The target is a DUF1643 domain-containing protein.

Target sequence: MMRNDCVFSRDRRYRYTLIHRWDELLNPERGIAWICLNPSTADENQLDPTLRRIRAFSAAWGYGYFVMLNAFAWRATLPADMKRVADPVGPDNDRWIAHWAARVDRVMLGWGEHGAHLGRDRAVLRLLNPANTFCLQRNASTQPKHPLYVAQATPPAPFAFPALEAPPQ

Starting nanobody sequence: QVQLVESGGGLVQPGGRLRLSCAASGFTSSIEAMQWYRQSPGTERELVAAIIMEDGATDYGDSVKGRFTISRDNAKTTVYLEMNSLKPEDTATYYCSARDDDDDYWGRGTQVTVSS

Folding the sequences together gives this model.
């Protein structure tokens, strides 16, 4: 039986990480991170359609586990519901993103148009290294397209970072 | 003008069957995915089924897996939801959704009521 390792806030309204492992034999330590918009229904006992698609991509590329991260940690099925929350990011989200981005071989982006909400796309990119950051496709606005909506055979491509403002000194 | 039209809802007894249809029109680019959501009063909308229009890949919410089947027509403009072994818990308004790039489009919904 497979269980997911999750980090939630105490009230479980934020999910900061979900780790799903499937390769016990060949590449058990070869990990990939995905950063999408926000978590939906997956937890310790179940994946949702997004995470099943992510597993299919990740397994096809030879990874043994994924770490699911999100631009916003607030759990909601619809982006509009997440956008109505006062703090959709969550107080620990940046720490978890930075932690795992430094530990996996590849970071895949897939937050779509809504990732621009509150400038979150740029804030997340400041936590990442362009050398290991990829996406499947970009939409017309150049945001990384959500993996649920991309054909399974699509190869990953390096993600070109936009010009980012320098952090204050 | 983009339009999604659901049909096929109605009243059915527990254990019964229904088939929902959603016809899409007015899209200027290819529809990337189509989905069925449902919502009961006082609840959040819940994903029921999804289909990727290019490769036909499908997925389902855990509560309907094995009972519901999503499919599409050859023109990739209509999707269907075959609902079998219906339960009172399946009572909801069912909404069709289509995605074109990151734009979401929604139908008006069709009511499914499962009751003795």
């Amino acid at each position: 039986m497979m269980r997911n390792d999750c980090v939630f806030s105490r009230d479980r309204r934020y999910r900061y990480t979900l780790i799903h492992r499937w390769d016990e034999l060949l590449n058990p330590e070869r990990g990939i991170a995905w950063i999408c918009l926000n978590p939906s229904t997956a937890d310790e006992n179940q994946l949702d359609p997004t995470l099943r698609r992510i597993r299919a991509f990740s397994a096809a590329w030879g990874y043994g586990y994924f770490v699911m991260l999100n631009a916003f940690a607030w759990r909601a099925t619809l982006p509009a519901d997440m956008k109505r929350v006062a703090d959709p990011v969550g107080p620990d989200n940046d720490r978890w993103i930075a932690h795992w981005a430094a530990r996996v071989d590849r970071v895949m982006l897939g937050w779509g148009e809504h990732g621009a909400h509150l400038g979150r796309d740029r804030a997340v990119l400041r936590l990442l290294n362009p050398a290991n950051t990829f996406c499947l496709q970009r939409n017309a606005s150049t945001q990384p397209k959500h993996p649920l909506y991309v054909a399974q055979a699509t190869p990953p491509a390096p993600f070109a970072f936009p010009a980012l403002e320098a952090p204050p000194q | 003008q983009v339009q999604l039209v659901e049909s096929g809802g109605g009243l059915v007894q527990p254990g019964g069957r229904l088939r929902l249809s959603c016809a899409a029109s007015g899209f200027t680019s290819s529809i990337e995915a189509m989905q069925w959501y449902r919502q009961s009063p006082g609840t959040e909308r819940e994903l029921v089924a999804a289909i990727i229009m290019e490769d036909g890949a499908t997925d389902y919410g855990d509560s309907v897996k094995g009972r519901f089947t999503i499919s599409r027509d050859n023109a990739k403009t209509t999707v269907y939801l075959e609902m079998n072994s219906l339960k009172p818990e399946d009572t909801a308004t069912y909404y069709c959704s289509a995605r074109d790039d990151d734009d979401d489009y929604w139908g008006r919904g069709t009511q499914v009521t499962v009751s003795s």

All structures and effects on binding here are computed, from a model's assessment of the predicted interface, rather than measured.

## Mutant 1: Q35->Y, D59->Q

On this prediction, Q35->Y in the binder's CDR1 and D59->Q in CDR2 would weaken binding. Neither the starting nanobody nor this mutant docks convincingly, so contacts cannot tell us why. The starting sequence remains the working design.

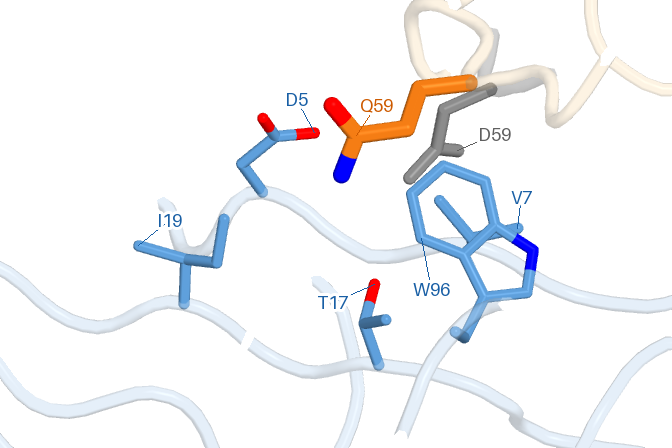
D59->Q near target V7, T17 and W96, with the old binder laid onto the new pose (old side chain gray, new orange, target residues blue). Throughout, dashed lines are the polar contacts of just the one model drawn; some don't hold up in repeat predictions, and the text doesn't count them.

## Mutant 2: E54->R, D55->L, D102->R

The mutant with E54->R and D55->L in CDR2 and D102->R in CDR3 is predicted to bind less strongly. The loops become considerably more positive, but there is still no reliable placement to interpret, and the replacements are dropped.

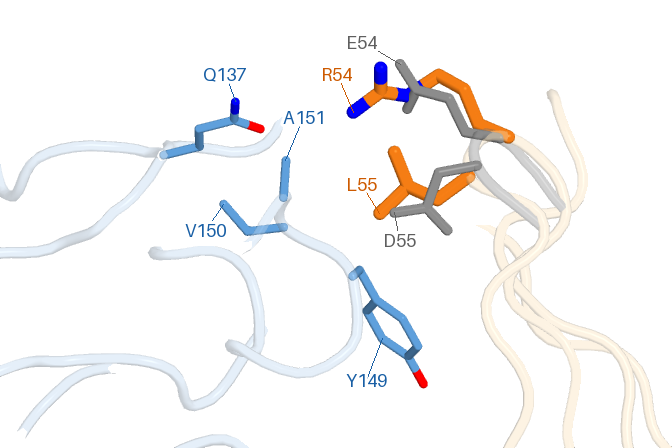
D55->L and E54->R near target Q137, Y149, V150 and A151, with the old binder laid onto the new pose.

## Mutant 3: D101->G

For D101->G in CDR3, we'd expect weaker binding than the working design's. Glycine removes a charge and loosens the backbone, though with the docking unresolved we cannot say whether either matters. The aspartate stays.

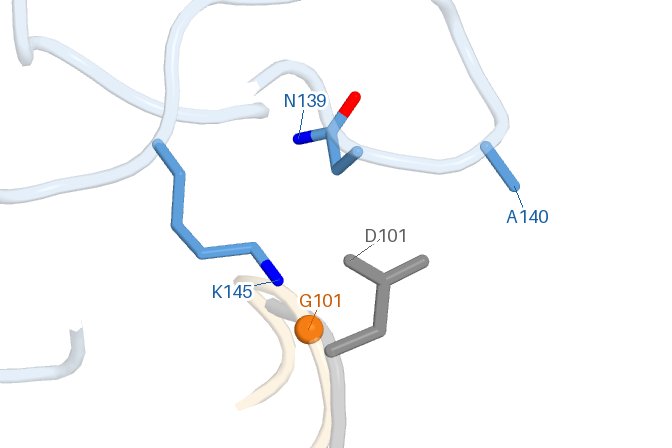
D101->G with target N139, A140 and K145.

## Mutant 4: R99->V, D100->L, D102->P

Together, R99->V, D100->L and D102->P are predicted to make a poorer binder. Trading three charged CDR3 residues for nonpolar ones leaves the binding mode uncertain, and none is kept.

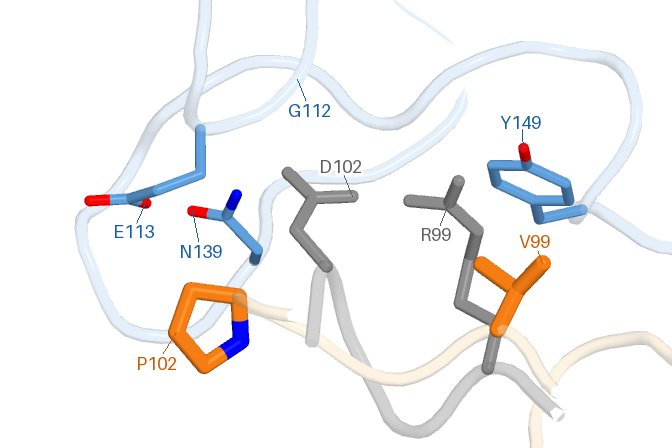
D102->P and R99->V with target E113, N139 and Y149.

## Mutant 5: D59->I, R99->H

The computed effect of D59->I in CDR2 with R99->H in CDR3 is an improvement in binding. The nanobody now takes a well-defined position: its I59 lies against target P49, R53 and L148, and its H99 against target Y149. Isoleucine plausibly suits those aliphatic surfaces, and histidine the tyrosine ring, but their contributions cannot be separated. Both enter the working design.

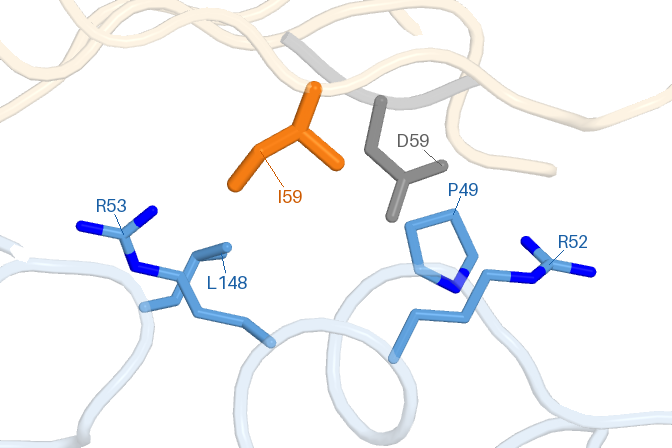
D59->I with target P49, R52, R53 and L148.

## Mutant 6: A33->Y, D103->Y

The sequence containing A33->Y in CDR1 and D103->Y in CDR3 is modelled as binding far more loosely. Binder A33 had rested on target Y149, while binder D103 only grazed target H114; now the docking becomes unreliable. Crowding at position 33 is one possible cause. Both are discarded.

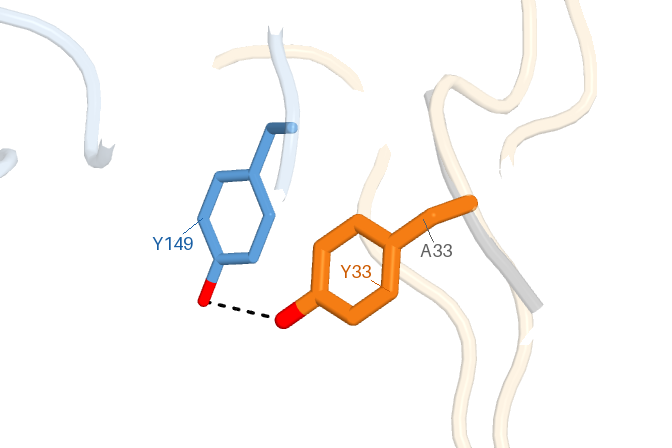
A33->Y with target Y149.

## Mutant 7: H99->Y

By this calculation, H99->Y in CDR3 would make binding weaker. Either ring sits against target Y149, so the contacts do not explain the preference. Histidine stays.

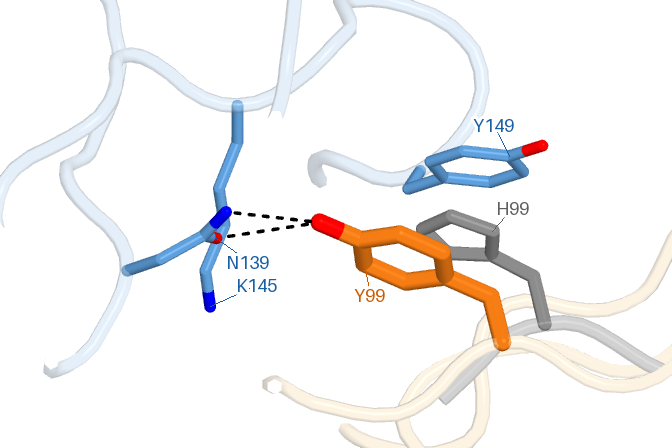
H99->Y with target N139, K145 and Y149.

## Mutant 8: D103->P

The CDR3 mutant D103->P is expected to bind about as strongly as the working design. Aspartate only brushes target H114 and proline finds no lasting partner, so little seems to be at stake. Binder E32 gains packing against target K145, without net benefit. The replacement is not adopted.

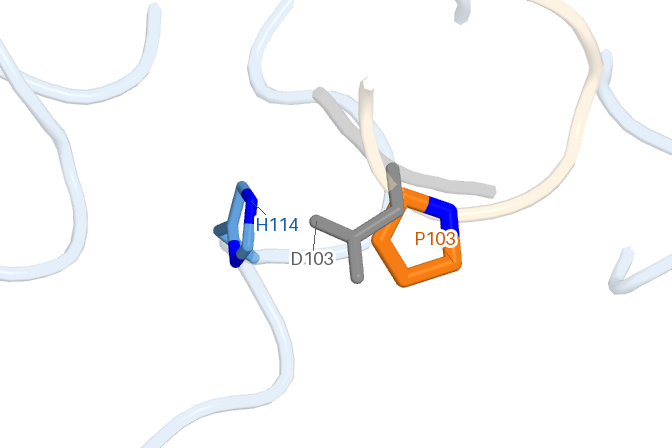
D103->P with target H114.

## Mutant 9: Q35->L

With Q35->L in CDR1, we'd expect much stronger binding. Glutamine skims target L148 and Y149, whereas leucine settles against Y149, and a hydrocarbon side chain likely suits this nonpolar patch better than an amide. Elsewhere, binder E32 and E54 gain packing against target K145 and A151, respectively, while binder I59 leaves target L148. Leucine joins the working design.

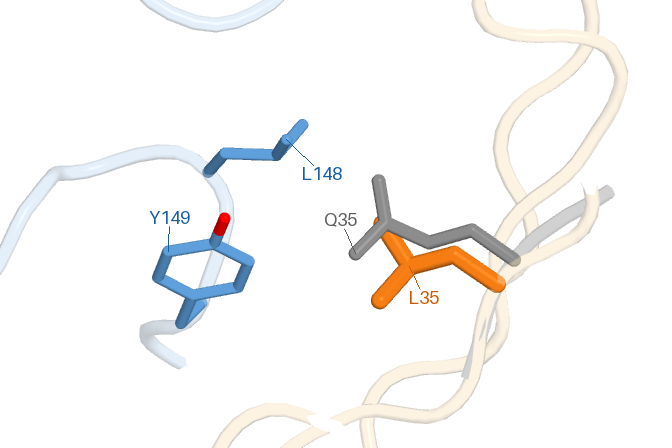
Q35->L with target L148 and Y149.

## Mutant 10: I59->D

Relative to the working design, the CDR2 reversion I59->D gives a far poorer predicted binder. Isoleucine lay against target R53; aspartate instead meets target P49 and forms a salt bridge with target R52. Binder E44 also loses its hydrogen bond to target T77. In this setting the new ion pair apparently fails to repay the losses, and isoleucine is retained.

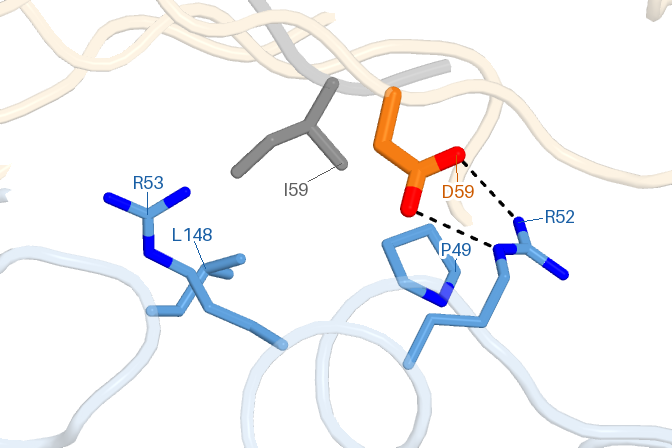
I59->D with target P49, R52, R53 and L148.

## Mutant 11: D101->G, D103->S, D104->L

The modelled effect of D101->G, D103->S and D104->L in CDR3 is a large reduction in binding. Binder D101 had a salt bridge to target K145 and hydrogen bonds to target N139 and the A140 backbone. Binder D103 and D104 hydrogen-bonded to target H114 and Y149, respectively. The new residues make only glancing contact, and although binder D102 takes over the bond to target A140, losing this polar network probably explains the drop. All three aspartates stay.

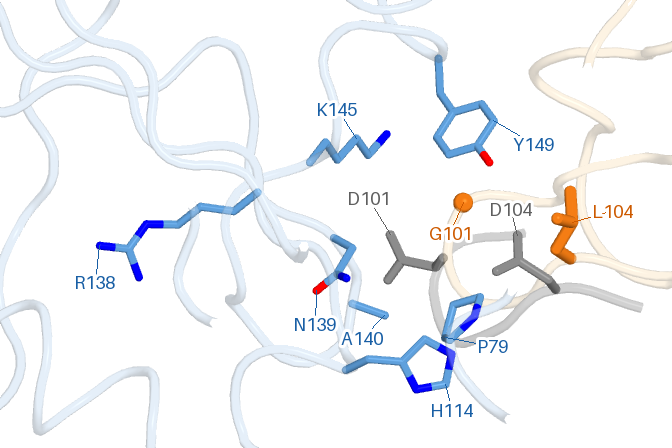
D101->G and D104->L with target N139, A140, K145 and Y149.

## Mutant 12: E32->V

The sequence carrying E32->V in CDR1 is predicted to bind much less tightly. Glutamate lies against target K145 and pairs with its charge, while the short, neutral valine merely grazes target Y149. Binder D101 also loses its hydrogen bond to the backbone of target A140. The missing salt bridge is the likeliest cause, and glutamate is kept.

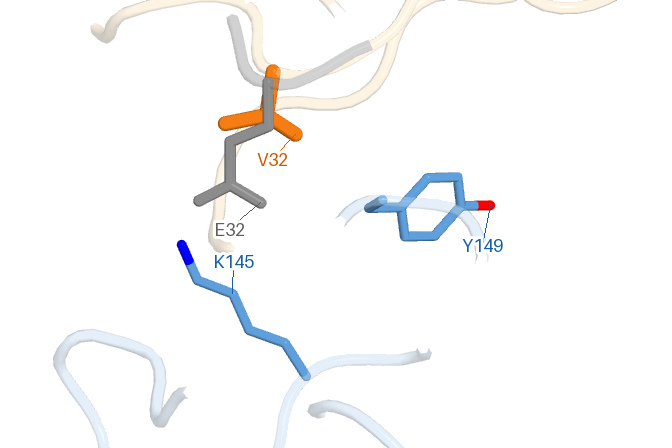
E32->V with target K145 and Y149.

## Mutant 13: A33->V, H99->W, D101->I

On this prediction, A33->V in CDR1 with H99->W and D101->I in CDR3 would weaken binding greatly. Binder A33 and H99 had both touched target Y149, and binder D101 had engaged target N139, A140 and K145; the mutant cannot be placed reliably. Added bulk, lost polar bonds or both could be responsible. Nothing carries forward.

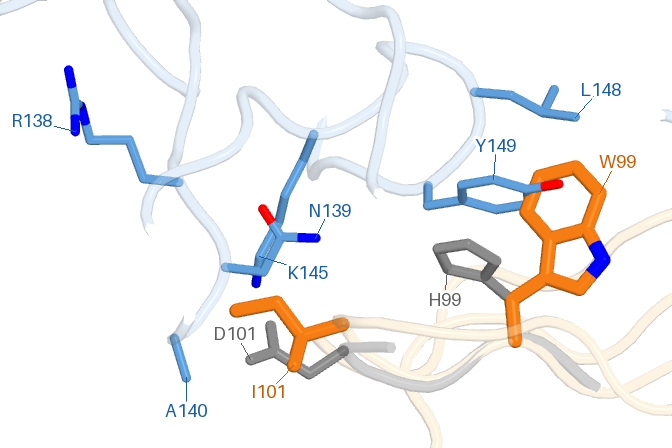
D101->I and H99->W near target N139, K145 and Y149, with the mutant laid onto the earlier design's pose.

## Mutant 14: I52->L, A57->G, I59->D

The CDR2 mutant combining I52->L, A57->G and I59->D is predicted to bind more strongly. Leucine extends position 52's reach from target Y149 to V150 and A151 as well, while glycine gives up a faint contact with target R53. Like the isoleucine before it, binder D59 rests against target R53, but it adds a salt bridge there and contacts with target P49 and L148. Binder framework residues Y37 and R45 gain packing against target T77, though binder E32, E54 and D55 each lose a contact.

Since I59->D alone fared badly, the neighbouring replacements may let the loop seat its aspartate differently, or simply outweigh its cost. All three enter the working design.

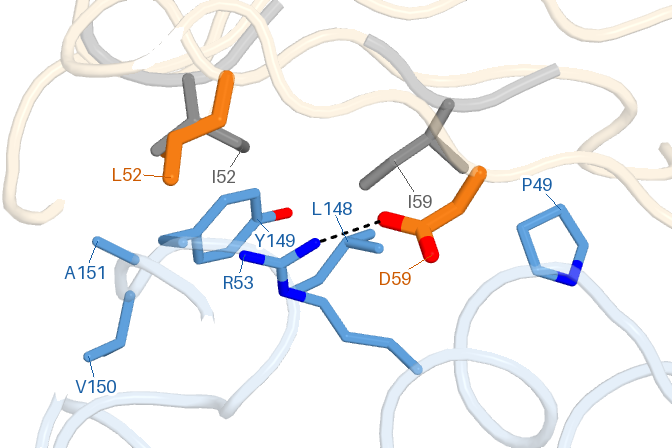
I52->L and I59->D with target P49, R53 and L148 through A151.

## Mutant 15: A50->R, D59->W

For A50->R with D59->W, both in CDR2, we'd expect far weaker binding. Arginine keeps alanine's contact with target L148 and adds a hydrogen bond to its backbone, but puts positive charge beside target R53. Tryptophan retains only target P49, forfeiting the salt bridge, and the framework's packing against target T77 goes too. Repulsion and bulk may both contribute. Neither replacement is kept.

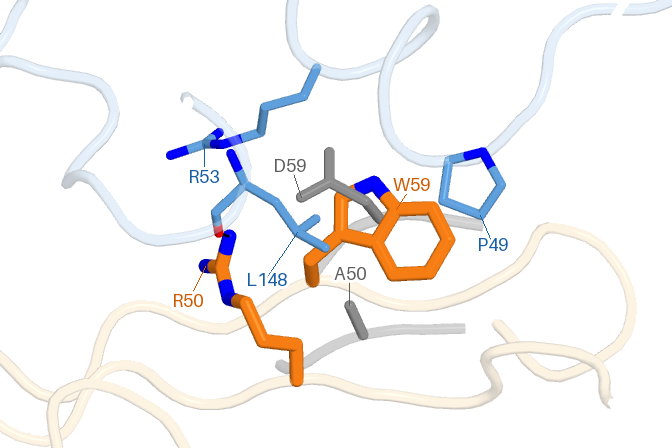
D59->W and A50->R with target P49, R53 and L148.

## The final design

Mutant 14 is the best overall and is predicted to bind far better than the start. It carries Q35->L, I52->L, A57->G and R99->H, with position 59 back at its original aspartate.

Final sequence: QVQLVESGGGLVQPGGRLRLSCAASGFTSSIEAMLWYRQSPGTERELVAAILMEDGGTDYGDSVKGRFTISRDNAKTTVYLEMNSLKPEDTATYYCSAHDDDDDYWGRGTQVTVSS

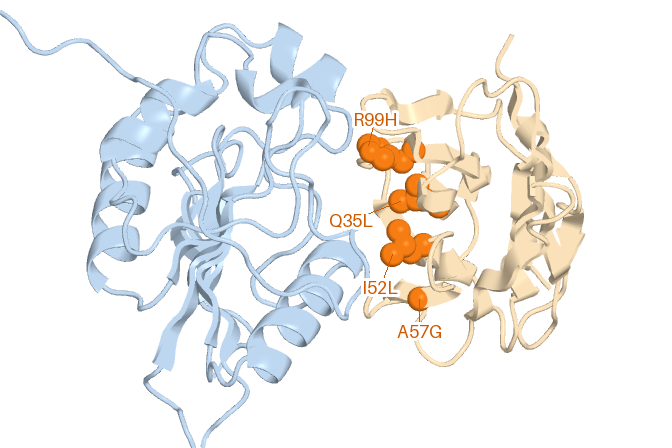
The final complex, with the target pale blue, the binder pale orange and side chains that differ from the start as orange spheres.

## What this target wants

The predictions favor modestly sized side chains around the target's L148 to A151 loop: binder A33 and H99 against target Y149, binder A50 against target L148, and binder L52 along the loop. Leucine at binder position 35 gives the clearest single gain, although it is not among the final model's main contacts.

Around that patch, they favor acids facing the target's basic residues. Binder E32 pairs with target K145, and the untested framework residue D62 with target R3 and R52. Binder position 59 depends on context: isoleucine is preferred alongside binder I52 and A57, whereas aspartate pairs with target R53 alongside binder L52 and G57. The binder's framework also supplies Y37, R45, L47 and W106 for packing, none of them varied here.

The predictions argue against replacing binder E32 with a nonpolar residue or stripping the CDR3 aspartates together, although D103 tolerated proline in an earlier design. They also disfavor a larger ring at binder position 99 and, on the evidence of combined replacements only, bulk at 33 or 59 and positive charge at 50, next to target R53.